Minibinder variants against an archaeal DUF473 protein

The target was a DUF473 domain-containing protein from Archaea, and the sequence used may be a single domain of it.

Target sequence: MICVALTGISRNVIKDLVNNRVRTVEIRSPLNFFSLRGVNPGDRIFVTEASLKDIVNGTPGVIARVNEIQIMTHRMIQSNDFFYEEIESQAARAQLQFLGIGRVRRINTIEPYEPFVIEVDEMPRYIAR

Starting minibinder, 63 residues: MIEEALKKNLKKQAEIESELGSKVKVELEFHPKEGGFTYRIYKNPEMKEPQFQNRTFPKKKKQ

A model of the two together, with the target as the first chain:
């Protein structure tokens, strides 16, 4: 299966997705945000704890369907002794539906300005139709 | 102080570039009258809106 991969997703989020079957995840990572821009509702994606730097063939993760994607602007205010910072960044909120377990089969190249796309092996127990 | 604030944004830029494996487009606007700056990072050169923006203001001193 060839699909978009989301990297660096916390273990707790992945556990919640597996246990609760549906989880909404807020995506603020620039790579993950950009990868989701290439995903339509109904598409399947691969979600892994591994970072982009650490992902290799055989890396485990979950296969999920994207039920909904909402693009938004995340705003926060931070301060220190000398400055206020008003931070704005593009973010996405994606409702994910757990489908099964998979492993990375192949990572050929990472293209600038393109979604992160990999080849995934689906574990037989969770092959959905 | 301004120098330290700029270093934080340079670090953020470096983090994004490391994650993407490529260079990004950056705009830095100084605000002479208000003090401070706005730092904008565009992930895609064709994007009309920044992926990340940080507007940094000096705090008022009460004295």
């Amino acid at each position: 299966m060839i699909c978009v991969a989301l990297t660096g997703i916390s273990r707790n989020v992945i556990k919640d997705l597996v246990n609760n079957r549906v989880r909404t995840v807020e995506i603020r990572s620039p790579l993950n945000f950009f990868s989701l821009r290439g995903v339509n509702p109904g598409d399947r994606i691969f979600v892994t704890e591994a970072s982009l730097k650490d992902i290799v063939n055989g890396t485990p993760g979950v296969i999920a369907r994207v039920n909904e994607i909402q693009i938004m602007t995340h705003r926060m205010i931070q301060s220190n002794d000398f400055f206020y910072e008003e931070i704005e960044s593009q973010a996405a909120r994606a409702q994910l539906q757990f489908l099964g377990i998979g492993r990375v089969r192949r990572i050929n190249t990472i293209e600038p300005y393109e979604p992160f796309v990999i080849e995934v092996d689906e574990m037989p127990r969770y092959i959905a139709r | 102080m301004i120098e330290e604030a700029l270093k934080k944004n340079l670090k953020k830029q470096a983090e994004i570039e490391s994650e993407l494996g490529s260079k990004v487009k950056v705009e830095l606007e100084f605000h002479p009258k208000e003090g401070g700056f706005t730092y904008r990072i565009y992930k895609n050169p064709e994007m009309k809106e920044p992926q990340f923006q940080n507007r940094t203001f000096p705090k008022k001193k009460k004295q």

The site on the target comprised a strand running from Phe83 to Gln90 and the loop before it, a helix carrying Pro30, Leu31, Phe33, Phe34 and Arg37, and a loop from Glu111 to Glu114. All structures and binding outcomes below were computed, with no measurements behind them. The starting binder could not be placed on the target with confidence.

Design 1. Asn54His yielded a binder predicted to grip the target about as firmly as the start. Neither the amide nor the imidazole at this position in the binder's third strand gave a reliable pose, so contacts could not be compared. The mutation was not kept.

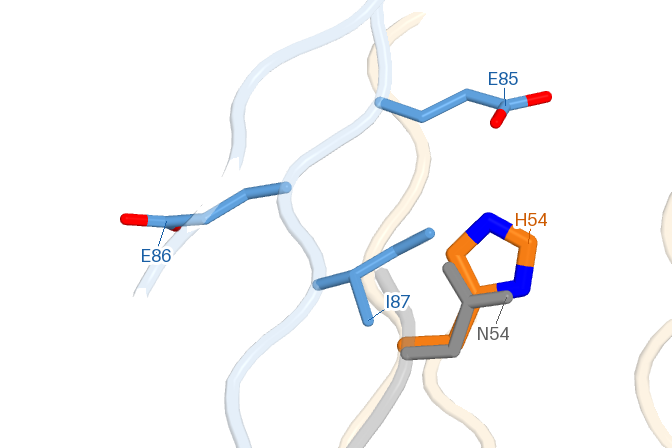
Asn54His near target Glu85, Glu86 and Ile87, with the old side chain in gray, the new one in orange and target residues in blue. Dashes in these pictures mark polar contacts in a single prediction; the description keeps to bonds found in a majority of the models.

Design 2. In models of the complex, the Ile2Phe variant bound about as favorably as the start. An aromatic ring at the beginning of the binder's first helix left the placement uncertain, and Ile2 stayed.

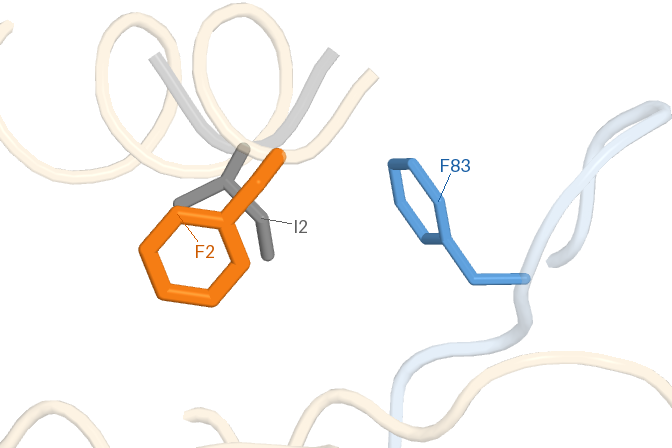
Ile2Phe, shown with target Phe83.

Design 3. Introducing Pro58Asp left predicted affinity essentially unchanged. Replacing proline restored a backbone NH in the third strand and added a negative charge, but no dependable binding mode emerged. The start remained the best design so far.

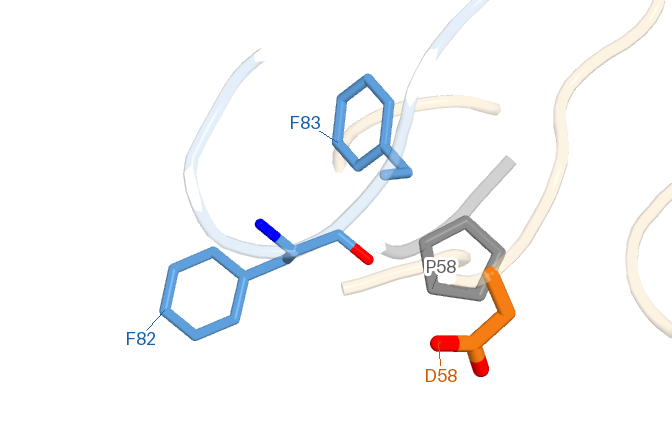
Pro58Asp, shown with target Phe82 and Phe83.

Design 4. Gln53Met was expected to make binding neither stronger nor weaker. It exchanged a polar side chain in the third strand for a nonpolar one of similar length. The complex was still poorly defined, and the mutation was dropped.

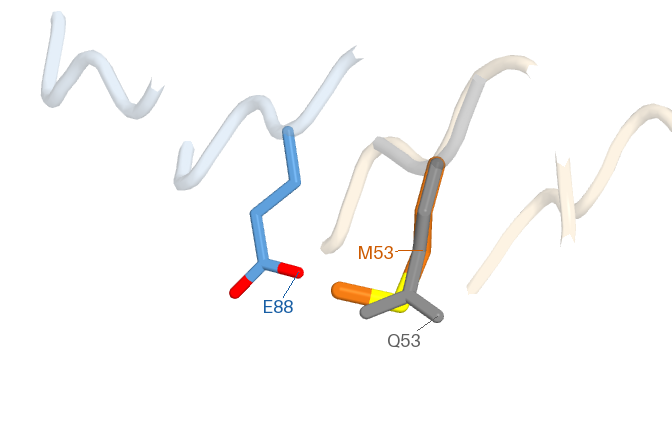
Gln53Met, shown with target Glu88.

Design 5. For this binder, Pro58Arg hindered predicted binding. Neither charge had therefore improved on proline here, though without a trustworthy pose no contact explained why arginine fared worse. Pro58 was retained.

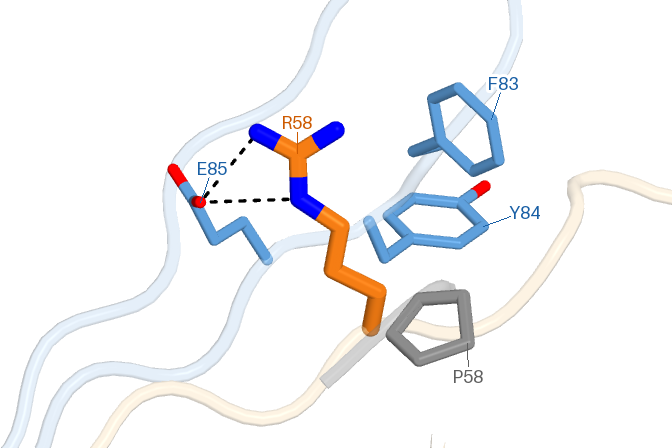
Pro58Arg with target Phe83, Tyr84 and Glu85, the old binder overlaid on the new pose.

Design 6. Lys43Glu/Thr56Phe was expected to strengthen the complex, and the binder now took a well-defined position. Its loop residue Glu43 lay against target Pro30, while Phe56 in the third strand rested on target Phe83 and Glu85. A phenyl ring offers an aromatic neighbor more nonpolar surface than threonine does, which may have helped, but this design could not separate the two mutations. Both were carried forward in the best design so far.

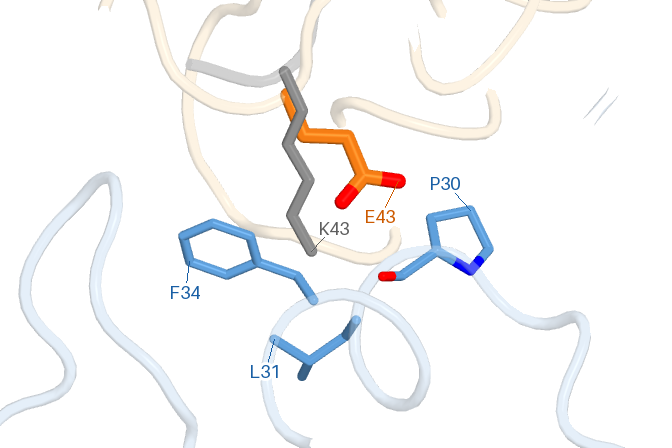
Lys43Glu, shown with target Pro30, Leu31 and Phe34.

Design 7. Arg55Lys gave a binder whose modelled grip was about as firm as that of design 6. Arg55, in the third strand, had made both a backbone hydrogen bond and a salt bridge with target Glu86. Lysine kept the backbone bond and touched Glu86 without the bridge, while binder Asn54 gained a hydrogen bond to the Glu86 backbone. The bridge seemed either dispensable or compensated for. Arg55 stayed.

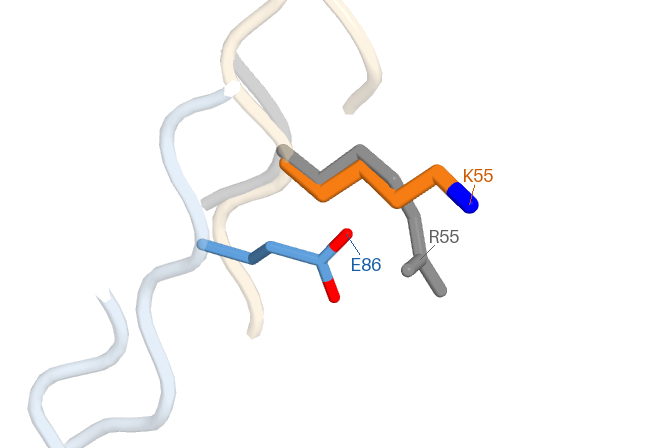
Arg55Lys, shown with target Glu86.

Design 8. In the computed complex, the Leu20Tyr variant bound less favorably than the best design so far. Leu20, in the first helix, had sat against target Leu31. Tyrosine kept that contact and reached target Tyr113, hydrogen bonding to its backbone, but binder Glu19 lost touch with target Leu31, and binder Ser22 with target Pro112. The larger ring may have displaced its neighbors. It was not kept.

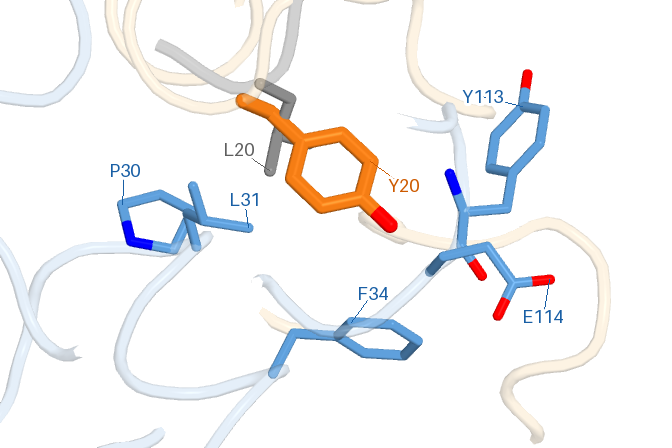
Leu20Tyr, shown with target Pro30, Leu31, Phe34, Tyr113 and Glu114.

Design 9. Introducing Phe52Lys sharply decreased predicted affinity. Phe52, in the third strand, had covered target Ile87, and with lysine the binder could no longer be placed reliably. This suggested that the hydrophobic contact helped anchor the strand and that a flexible, charged chain was a poor substitute. Phe52 was retained.

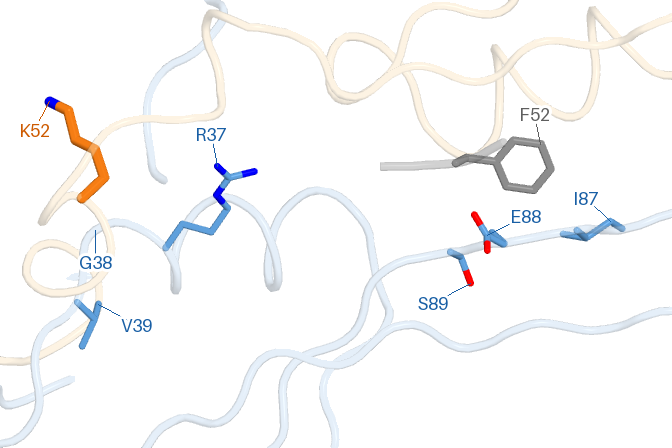
Phe52Lys overlaid on the earlier design's pose, with target residues including Arg37, Val39 and Ile87.

Design 10. There was reason to expect that Phe57Tyr would leave binding about the same. Either ring at this third-strand position lay against target Tyr84 and preserved the backbone hydrogen bond to it, and the added hydroxyl found no target partner. Binder Gln51 shifted a hydrogen bond from the backbone of target Gln90 to that of Arg28, and binder Asn54 gained one to the target Glu86 backbone, without evident benefit. Phe57 stayed.

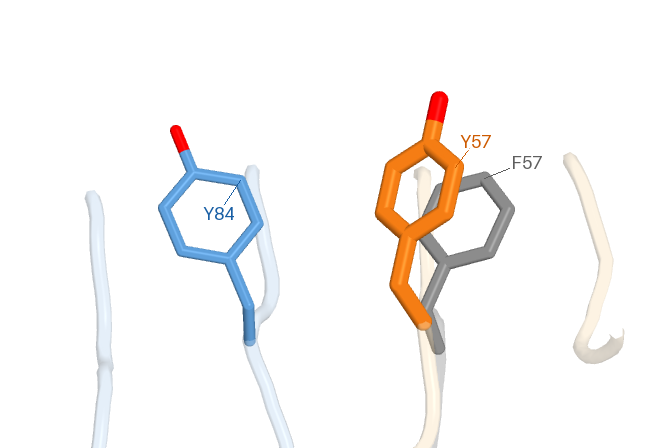
Phe57Tyr, shown with target Tyr84.

Design 11. Met47Glu was predicted to be binding-neutral. The loop methionine had only grazed target Phe34 and Arg37, whereas glutamate formed a salt bridge with Arg37. The cost of taking water away from two charges may have offset their attraction. Design 6 remained the best design so far.

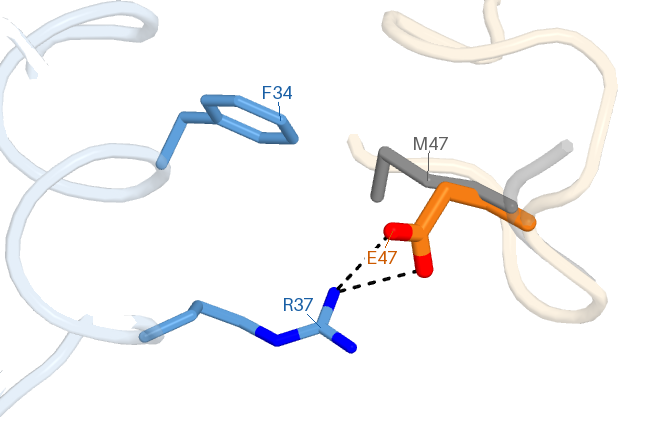
Met47Glu, shown with target Phe34 and Arg37.

Design 12. Gln51Phe was expected to strengthen the complex greatly. Gln51, in the third strand, had touched target Phe33 and hydrogen bonded to the target Gln90 backbone through both its main chain and its side chain. Phenylalanine kept the main-chain bond and settled against target Pro30, Phe33 and Gln90, while binder Glu43 gained contact with target Phe34. The ring probably suited this largely nonpolar patch better than an amide did. This became the best design so far.

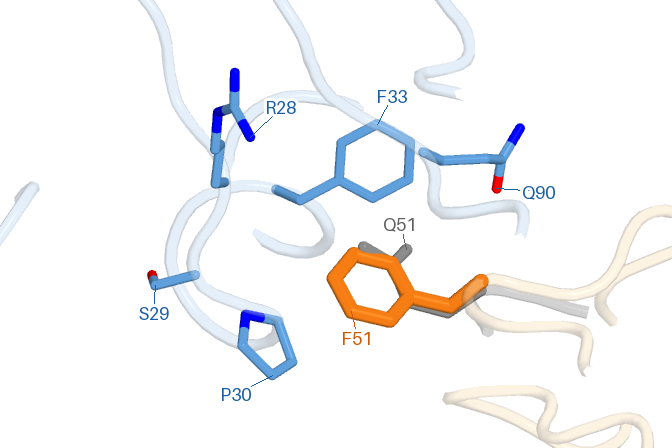
Gln51Phe, shown with target Arg28, Ser29, Pro30, Phe33 and Gln90.

Design 13. Ser22Gly yielded a binder predicted to hold on about as firmly as design 12. This loop position lost its contact with target Pro112. Elsewhere, binder Glu43 gained a salt bridge with target Arg37, and binder Lys61 met target Phe82. The serine contact appeared minor or replaceable, and the mutation was not adopted.

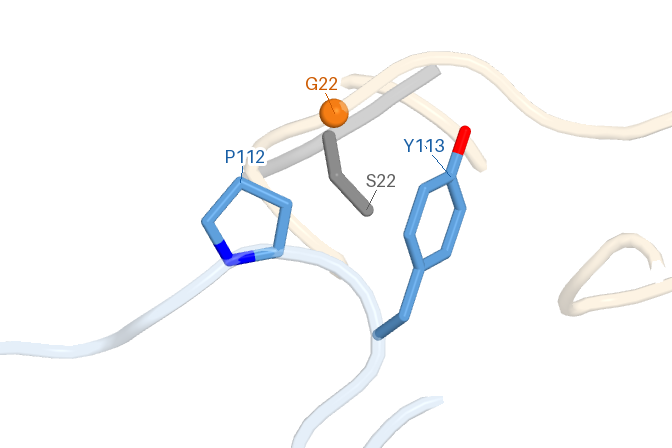
Ser22Gly, shown with target Pro112 and Tyr113.

Design 14. In models of the complex, the Phe51Asn variant bound far less favorably than design 12. Asparagine kept the backbone pairing with target Gln90 and added a hydrogen bond to that residue, but gave up the ring's packing against Pro30, Phe33 and Gln90. Binder Glu43 moved from target Phe34 to Pro30, and binder Ser22 left target Pro112. With both amides well behind phenylalanine, nonpolar coverage seemed worth more here than a side-chain hydrogen bond. Phe51 stayed.

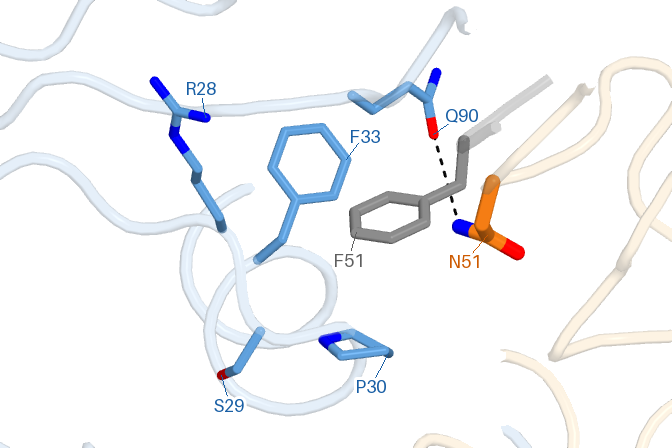
Phe51Asn, shown with target Arg28, Ser29, Pro30, Phe33 and Gln90.

Design 15. Introducing Asn54Ile decreased computed affinity. Both side chains fitted against target Glu85 and Ile87, but only asparagine hydrogen bonded to Glu85. Isoleucine likely left that carboxylate beside a nonpolar group with nothing to donate. Histidine, neutral in design 1, had been tried without a defined interface and said little on this point. Asn54 was retained.

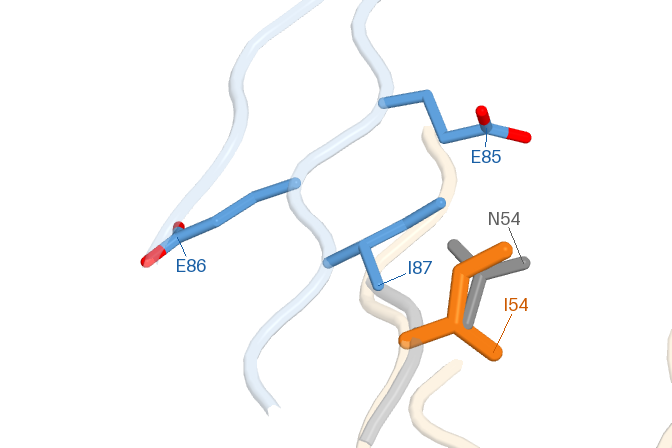
Asn54Ile, shown with target Glu85, Glu86 and Ile87.

Design 16. Ile16Trp/Lys23Tyr was expected to make binding much weaker. In the first helix, tryptophan met target Pro30 as isoleucine had. In the following loop, tyrosine lay against target Pro112 and Tyr113, but the backbone hydrogen bond from Lys23 to Tyr113 was gone. Added bulk or the lost bond could have been responsible, and neither mutation was tested alone. Both were discarded.

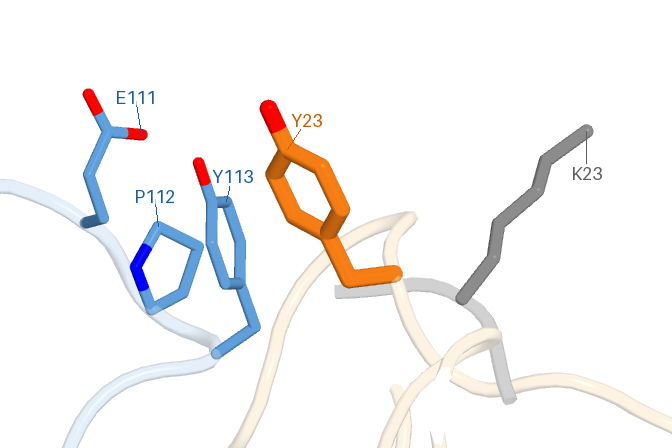
Lys23Tyr, shown with target Glu111, Pro112 and Tyr113.

Design 17. For this binder, Glu43Lys helped predicted binding relative to design 12. Lysine kept the loop's contact with target Phe34 and added packing and a salt bridge with target Glu114, a plausible gain from complementary charge. Nearby contacts also changed. Binder Glu19 hydrogen bonded to the target Leu31 backbone, and binder Leu20 traded Leu31 for Phe34 and a backbone bond with Tyr113. Binder Ser22 and Lys23 lost their respective contacts with target Pro112 and Tyr113. The mutation was kept. Since it restored the starting residue, it pointed to Thr56Phe as the likely source of the gain in design 6, although Phe51 had been added in between.

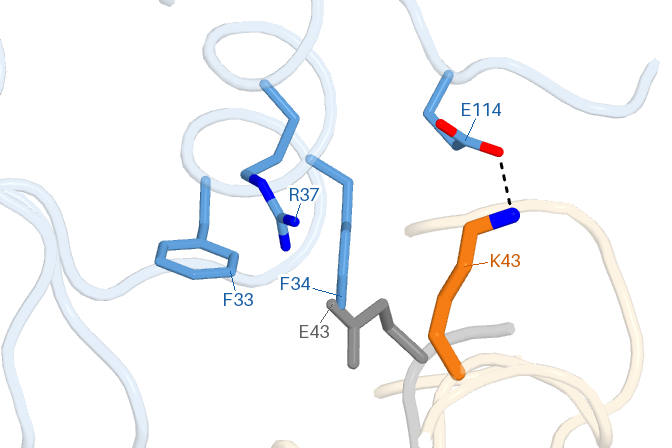
Glu43Lys, shown with target Phe33, Phe34, Arg37 and Glu114.

Design 17 was the best overall. It differed from the start only by Gln51Phe/Thr56Phe, yet was predicted to bind far better, through a confidently modelled interface.

Final sequence: MIEEALKKNLKKQAEIESELGSKVKVELEFHPKEGGFTYRIYKNPEMKEPFFQNRFFPKKKKQ

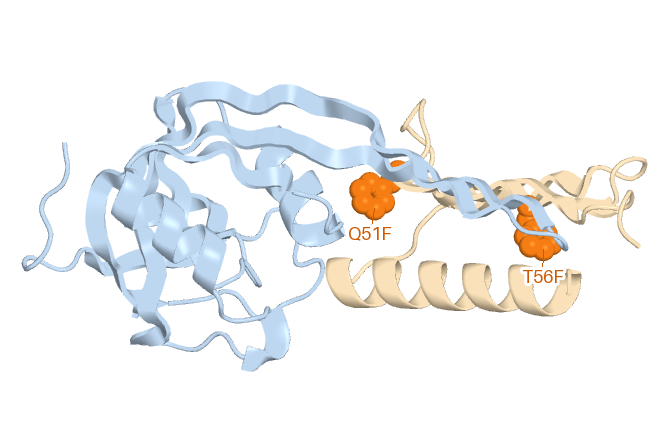
The whole final complex, with the target in pale blue, the binder in pale orange and side chains that differ from the start as orange spheres.

The predictions favored a binder strand paired with the target's strand, with binder residues 51, 53, 55, 57 and 59 making backbone hydrogen bonds to target Gln90, Glu88, Glu86, Tyr84 and Phe82. Along it, they favored phenylalanine at 51 against target Pro30 and Phe33, at 52 against Ile87 and, on less direct evidence, at 56 against Phe83. Position 54 did better with asparagine, which could hydrogen bond to target Glu85, while 55 accepted arginine or lysine and 57 phenylalanine or tyrosine. Beyond the strand, the preferred arrangement had binder Lys43 reaching target Glu114, and the moderately sized Ile16 and Leu20 resting on the target helix. The predictions disfavored amides at 51, lysine at 52, isoleucine at 54, tyrosine at 20, the Trp16/Tyr23 pair and, in the starting binder, arginine at 58. An added salt bridge or hydrogen bond did not by itself ensure better predicted binding.